# Substitutions in a minibinder against Treponema 2-dehydro-3-deoxy-phosphogluconate aldolase

Target sequence: MFETTAEKMAQVGVIPVITVKDVDSTLETAAKAIEKGIGAVEITFRTNDGNPGYRMIAETIKKVRENFPGLMVGAGTVINAELAEMAKDAGAEFIVSPGLNPSTVEWCIDNKMPVFPGVATPSEVELALSYGLTHLKFFPAEALGGIKMLKALSGPFPQIKFMPTGGINEENYVAYRELKNVFCVGGSWVLN

Starting binder sequence: SKYEHYTKEERKEMIERLEETIEQLEATVERFENDGNAKKHRNVIKAIKRAIKALRKRIEELR

This is the structural model for those sequences.
Amino acid sequence: MFETTAEKMAQVGVIPVITVKDVDSTLETAAKAIEKGIGAVEITFRTNDGNPGYRMIAETIKKVRENFPGLMVGAGTVINAELAEMAKDAGAEFIVSPGLNPSTVEWCIDNKMPVFPGVATPSEVELALSYGLTHLKFFPAEALGGIKMLKALSGPFPQIKFMPTGGINEENYVAYRELKNVFCVGGSWVLN
Amino acid sequence: SKYEHYTKEERKEMIERLEETIEQLEATVERFENDGNAKKHRNVIKAIKRAIKALRKRIEELR
Repeated sequence: MFETTAEKMAQVGVIPVITVKDVDSTLETAAKAIEKGIGAVEITFRTNDGNPGYRMIAETIKKVRENFPGLMVGAGTVINAELAEMAKDAGAEFIVSPGLNPSTVEWCIDNKMPVFPGVATPSEVELALSYGLTHLKFFPAEALGGIKMLKALSGPFPQIKFMPTGGINEENYVAYRELKNVFCVGGSWVLN
Repeated sequence: SKYEHYTKEERKEMIERLEETIEQLEATVERFENDGNAKKHRNVIKAIKRAIKALRKRIEELR
């Protein structure tokens, strides 16, 4: 399910994760992604005690879409269905969550919104499979054993491709991308 | 080379997509510069102009 969006993400290969400060600084960062030849970004709903607020993050997604129509924009840190709806209304083209919340995943499926939930364990992978999902975020990648863990997961789950995120940087991202069960990587280092 | 394994037809399609992106970016710069807010958006405009320059260089590498 959602293989077409996952293939577009795989063509991008390395997806920058952007924390919003304000609209203009996010537009600058999106332009930097385009400068580097990067065709997609993930704008997170991460907030620090309501700053920035969720409505401003949604407005930022909308503004990036309006000013850079060729850039694929996903929403990250989407931890519930309410945020998934806000992201969809803002024009997000895919949803990324740090974990697997069934209500969020079900909402995304029901609303034809591509979703890539985060998993850390075989049980979470099995739950994602029960929804028909074959492309999953692996988070937090380095803390969970990184490449060694991803290789171990390939045996019982040959049908799954992962997007590792967390602790990935300029020094290790190539090794992750070389794995047969990795379709792209995510991280904040890309545009720094 | 980075583009060595692409066919001539593939490289032509890549160039066309880059040219379309540059046109969109140029239109965005024009809107920011012409609507009276150019000073407010100075850093965004500068970042977009750098992106345009990088994309033009990439087109030359693909030819």

All structures and binding effects described here are computed by prediction, and none is measured in a laboratory.

## Helix 2 and its surroundings

Step 1 applies R31->Y/N43->H/V44->N/I48->L to the starting binder, the initial reference. R31 grazes target E66 and N67, N43 contacts target E28, V44 rests against target D24, L27 and E28, and I48 meets target F68. The calculation strongly disfavors the variant and cannot place it reliably. A polar amide beside target L27 may be costly, but no substitution can be singled out.

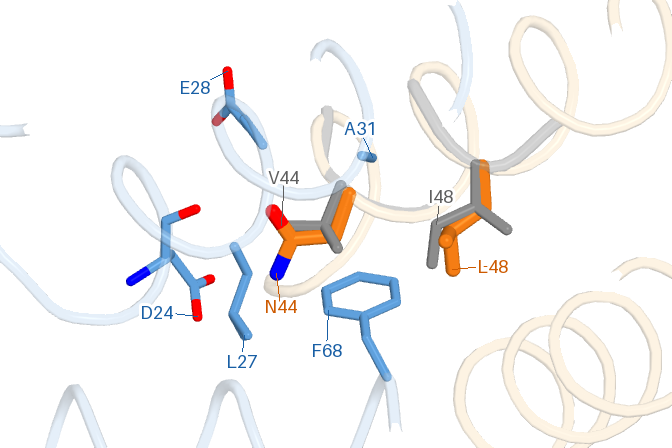
V44->N/I48->L overlaid on the reference pose near target D24, L27, E28 and F68, with old side chains gray, new ones orange and target residues blue. In every panel, a dashed line is a polar contact in that particular model; the text goes by what most predictions agree on, which may be fewer bonds.

Step 2 makes I48->V/K53->A, shortening the side chain against target F68 and replacing a lysine with no lasting target contact. The pair is predicted to bind better and becomes the reference. V48 still meets target F68, and A53 stays off the interface. Valine may fit the aromatic ring more comfortably, or alanine may steady the helix.

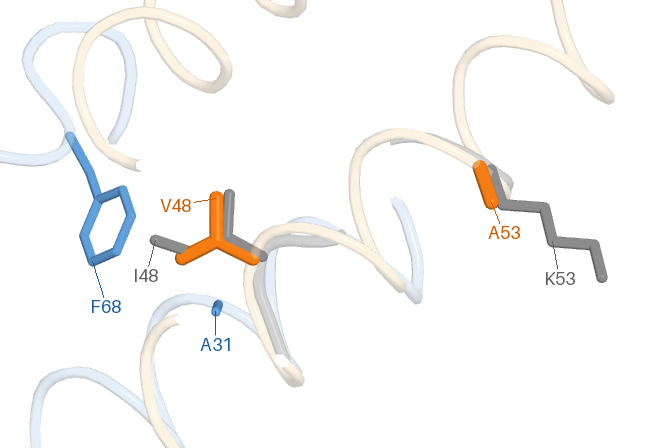
I48->V/K53->A, shown with target A31 and F68.

In step 3, L55->D puts a charge in place of a leucine that only brushes target I34. The computed result is essentially unchanged, and the reference stays. D55 brushes the same residue, suggesting that this contact is too marginal to require a hydrophobic side chain.

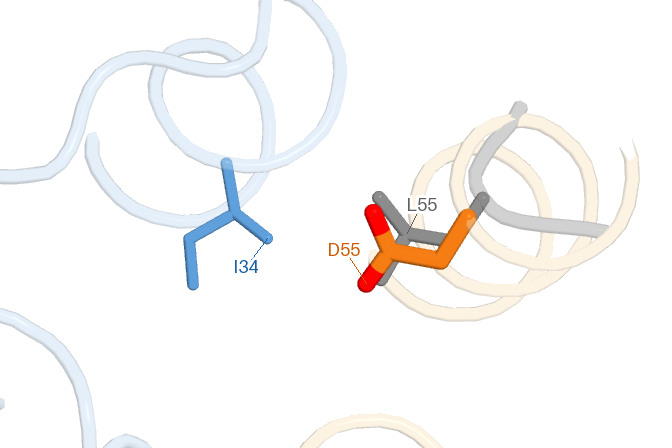
L55->D beside target I34.

Step 4, V44->T, swaps a methyl for a hydroxyl in the side chain lying against target D24, L27 and E28. The variant is predicted to bind far worse. T44 keeps target L27 and hydrogen-bonds to the backbone of target D24, but both it and binder N43 lose target E28, while binder R50 gains target E35. Since threonine and valine are similar in shape, the site probably needs a nonpolar surface more than an extra hydrogen bond.

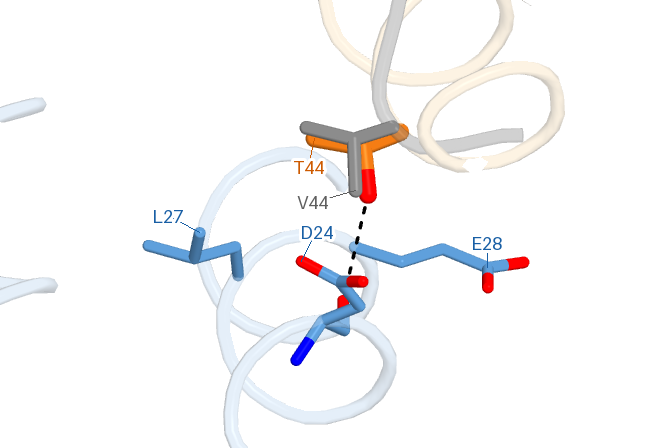
V44->T among target D24, L27 and E28.

Step 5 introduces A47->P, where the alanine touches target E28. The calculation rates it level with the reference, and it is not kept. P47 contacts target A31 and E35 instead. Binder T28 gains target F68 and binder R50 gains target E35, while binder H41 and V44 lose target D24 and binder A51 loses target E35. Proline tends to distort helices, and the resulting gains and losses may cancel.

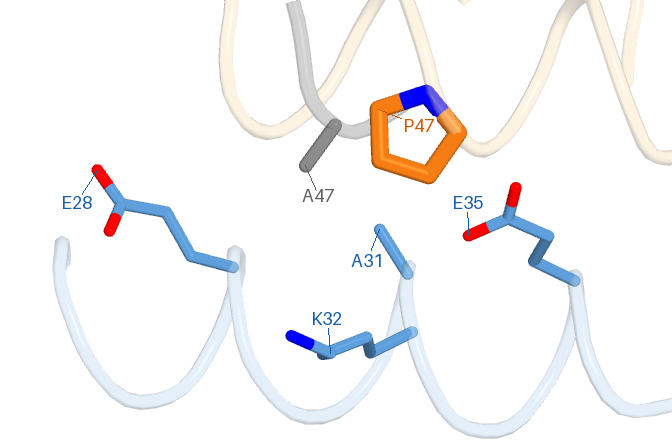
A47->P with target E28, A31, K32 and E35.

Step 6 makes N43->K at a position that contacts target E28. It is strongly favored by the calculation and becomes the reference. K43 touches the same glutamate without a defined salt bridge, so the contacts alone do not explain the gain. A positive charge plausibly suits this acidic patch, and lysine also forms helices more readily than asparagine.

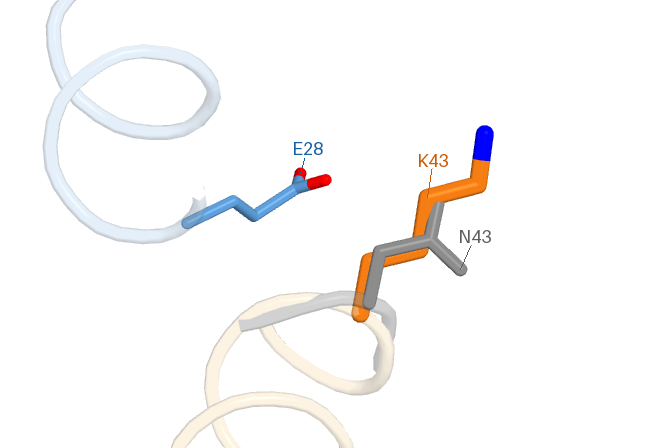
N43->K next to target E28.

## Helix 1 and the interface rim

Step 7 combines F32->Y/K57->R. F32 lies against target N67, whereas K57 has no persistent partner on the target. The pair is computed to be highly unfavorable, with no dependable bound arrangement. The added hydroxyl at position 32 is the likelier cause because it falls within the interface, although it is not tested alone.

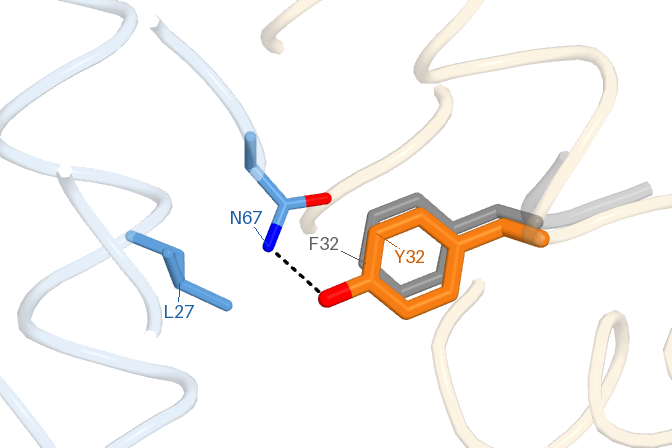
F32->Y near target L27 and N67.

Step 8 applies T21->Q/E30->S/N37->E/L55->D. T21 and L55 skim target I34, while E30 and the loop residue N37 do not engage the target. The set scores above the reference in the prediction, and all four substitutions are carried forward. Q21 and D55 still only skim target I34, but binder A51 gains contact with it. A small adjustment in how the helices sit may be responsible. L55->D alone was neutral in an earlier background, and no single substitution can be credited.

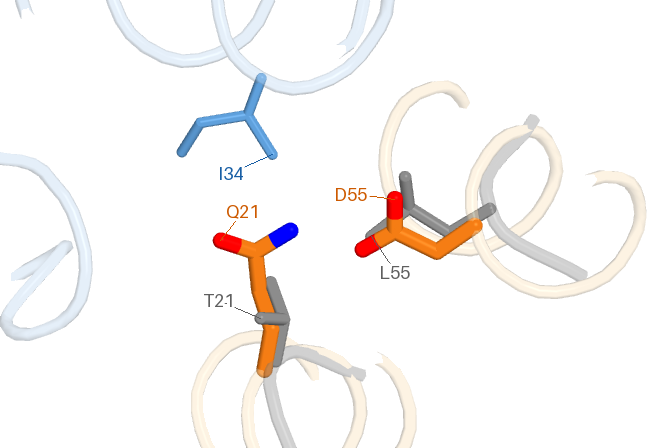
T21->Q/L55->D around target I34.

Step 9 makes two conservative changes, L25->I/R50->K. L25 spans target I34 and F68, and R50 by now lies against target E35 and forms a salt bridge with it. Predicted binding is much worse. I25 retains only target F68, and K50 touches target E35 without the salt bridge. Either loss could matter, which suggests that preserving hydrophobicity and charge is not enough when shape and reach change.

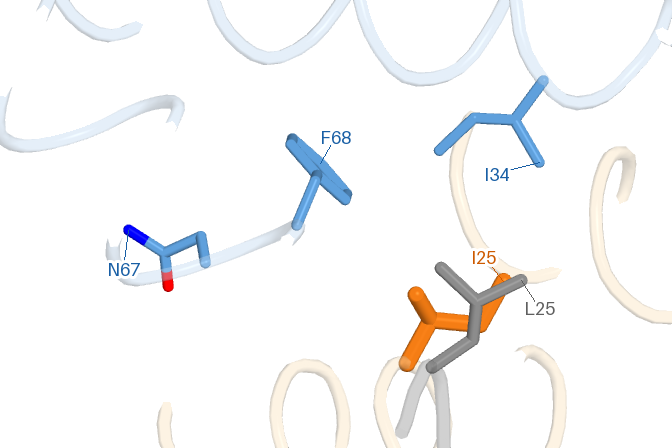
L25->I with target I34, N67 and F68.

Step 10 is E4->A/K8->P/Q24->W/A53->K. Of the original residues, only Q24 contacts the target, at P69. The computed outcome is about equal to the reference, which is retained. W24 extends to target G70 as well as P69, and the other three remain uninvolved. Extra aromatic surface on this loop seems to add little, unless the accompanying changes offset it.

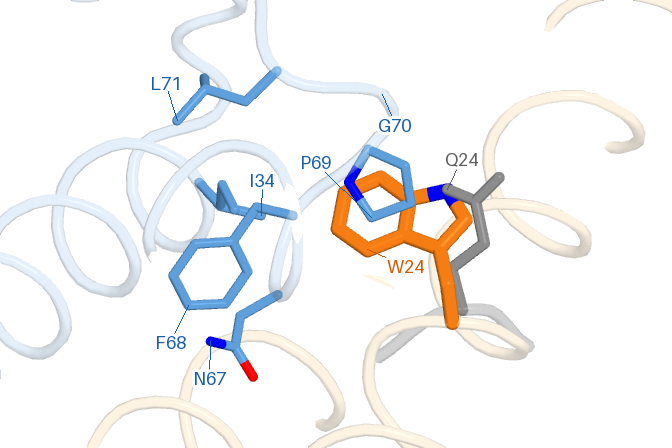
Q24->W near target F68, P69 and G70.

## Positions 44 and 26

Step 11, V44->M, lengthens a side chain that in the current reference contacts target D24 and L27. The calculation disfavors it. M44 touches target L27 and E28 but gives up target D24, and binder K43 loses target E28. Together with the threonine result, this suggests that the site prefers a side chain that is compact as well as nonpolar.

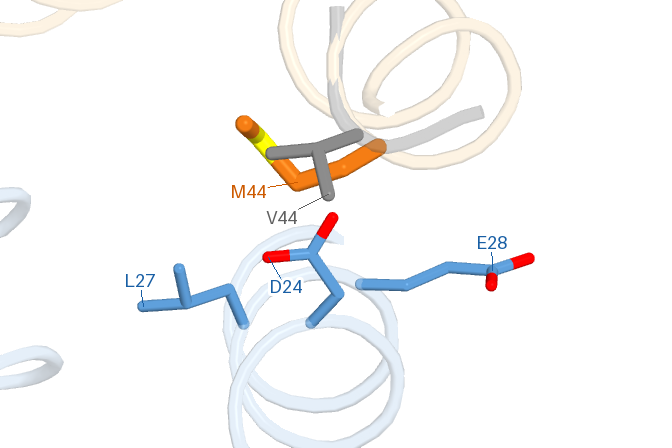
V44->M among target D24, L27 and E28.

Step 12 reverses a charge with E26->K, at a helix 1 position that makes no regular contact with the target. The prediction hardly moves, and the substitution is not adopted. K26 is equally detached, which probably explains why its charge matters so little.

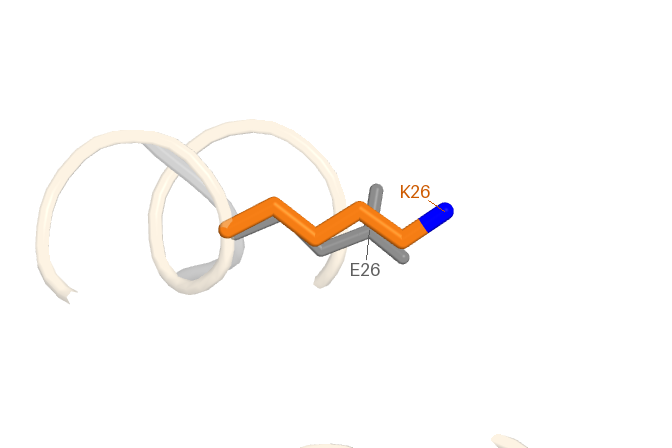
E26->K, with no target residue close enough to be drawn.

## Helix 2 along target E35 and neighboring contacts

Step 13 applies K43->H/R50->Y/A51->L/R58->L. K43 contacts target E28, R50 forms the salt bridge with target E35, A51 sits against target I34 and E35, and R58 hydrogen-bonds to the backbone of target E35. The variant scores far below the reference, and the prediction finds no convincing complex. Replacing three basic residues that face glutamates may remove much of the attraction, and leucine may crowd position 51.

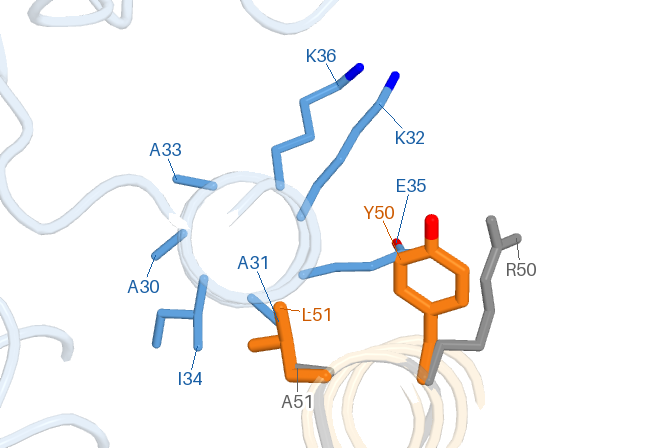
A51->L/R50->Y overlaid on the reference pose near target A31, I34 and E35.

Step 14 makes R50->N/A51->N, replacing the salt-bridging partner of target E35 and the alanine against target I34 and E35. The pair is heavily disfavored by the calculation, and its placement on the target is uncertain. Asparagine lacks arginine's charge and reach, and it is larger and more polar than alanine. Either mismatch could account for the result.

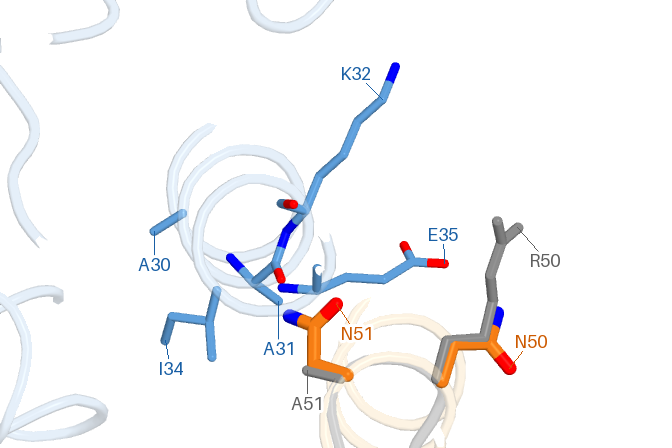
A51->N/R50->N overlaid on the reference pose near target A31, I34 and E35.

Step 15 tests R58->L alone, changing the residue that hydrogen-bonds to the backbone of target E35. It is predicted to bind worse. L58 has no side-chain donor and makes no lasting target contact, so the arginine's bond appears useful. The penalty is smaller than in step 13, implying that the other substitutions there also contribute.

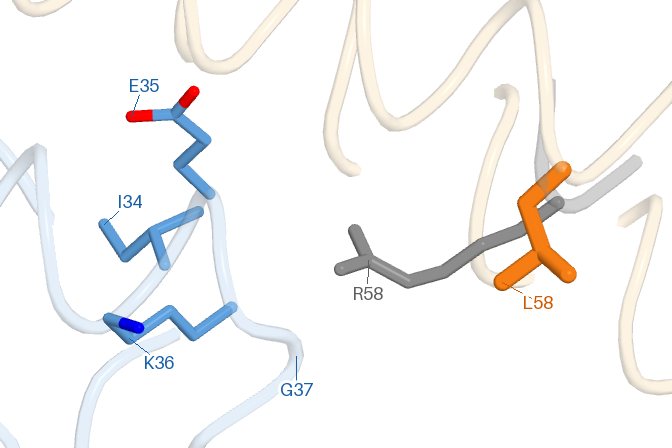
R58->L near target I34, E35, K36 and G37.

Step 16 combines F32->L/V44->T/A47->K/V48->N. F32 contacts target N67, V44 contacts target D24 and L27, A47 now only grazes target E28 and A31, and V48 meets target F68. The set is computed to be very unfavorable and yields no trustworthy binding mode. V44->T was already strongly disfavored alone, and a polar residue against target F68 may add to the cost.

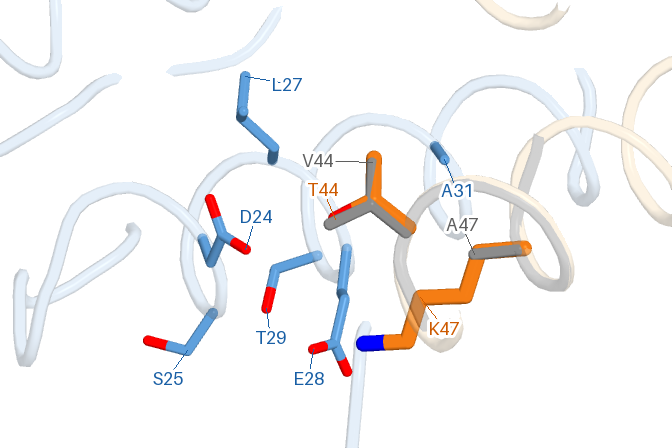
V44->T/A47->K overlaid on the reference pose near target D24, L27, E28 and A31.

## The resulting interface

The best design is the reference from step 8, carrying T21->Q/E30->S/N37->E/N43->K/I48->V/K53->A/L55->D. It is predicted to bind far better than the starting binder, and its interface is modelled with confidence.

Final binder sequence: SKYEHYTKEERKEMIERLEEQIEQLEATVSRFENDGEAKKHRKVIKAVKRAIAADRKRIEELR

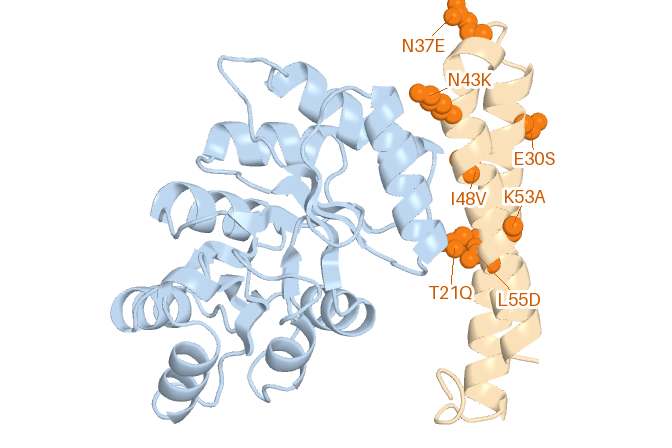
The whole final complex, with the target pale blue, the binder pale orange and side chains that differ from the start as orange spheres.

The predictions favor a closely fitted nonpolar center on the binder, with V44 against target D24 and L27, V48 against target F68, L25 across target I34 and F68, and a small A51 beside target I34 and E35. Long basic side chains suit the target's glutamates, with K43 at target E28, R50 pairing with the side chain of target E35, and R58 bonding to its backbone. Binder T28, R31 and F32 engage target N67, the first two through hydrogen bonds, and binder H41 hydrogen-bonds to target D24. The evidence is most direct for positions 43, 44 and 58, where single substitutions change the outcome.

The calculations argue against a polar or longer side chain at binder position 44 and against losing the hydrogen bond at 58. Less conclusively, because these changes come in groups, they disfavor altering L25, F32 or R50, enlarging A51, or making position 48 polar. Peripheral positions such as 26 and 55 tolerate a change in charge with little predicted effect.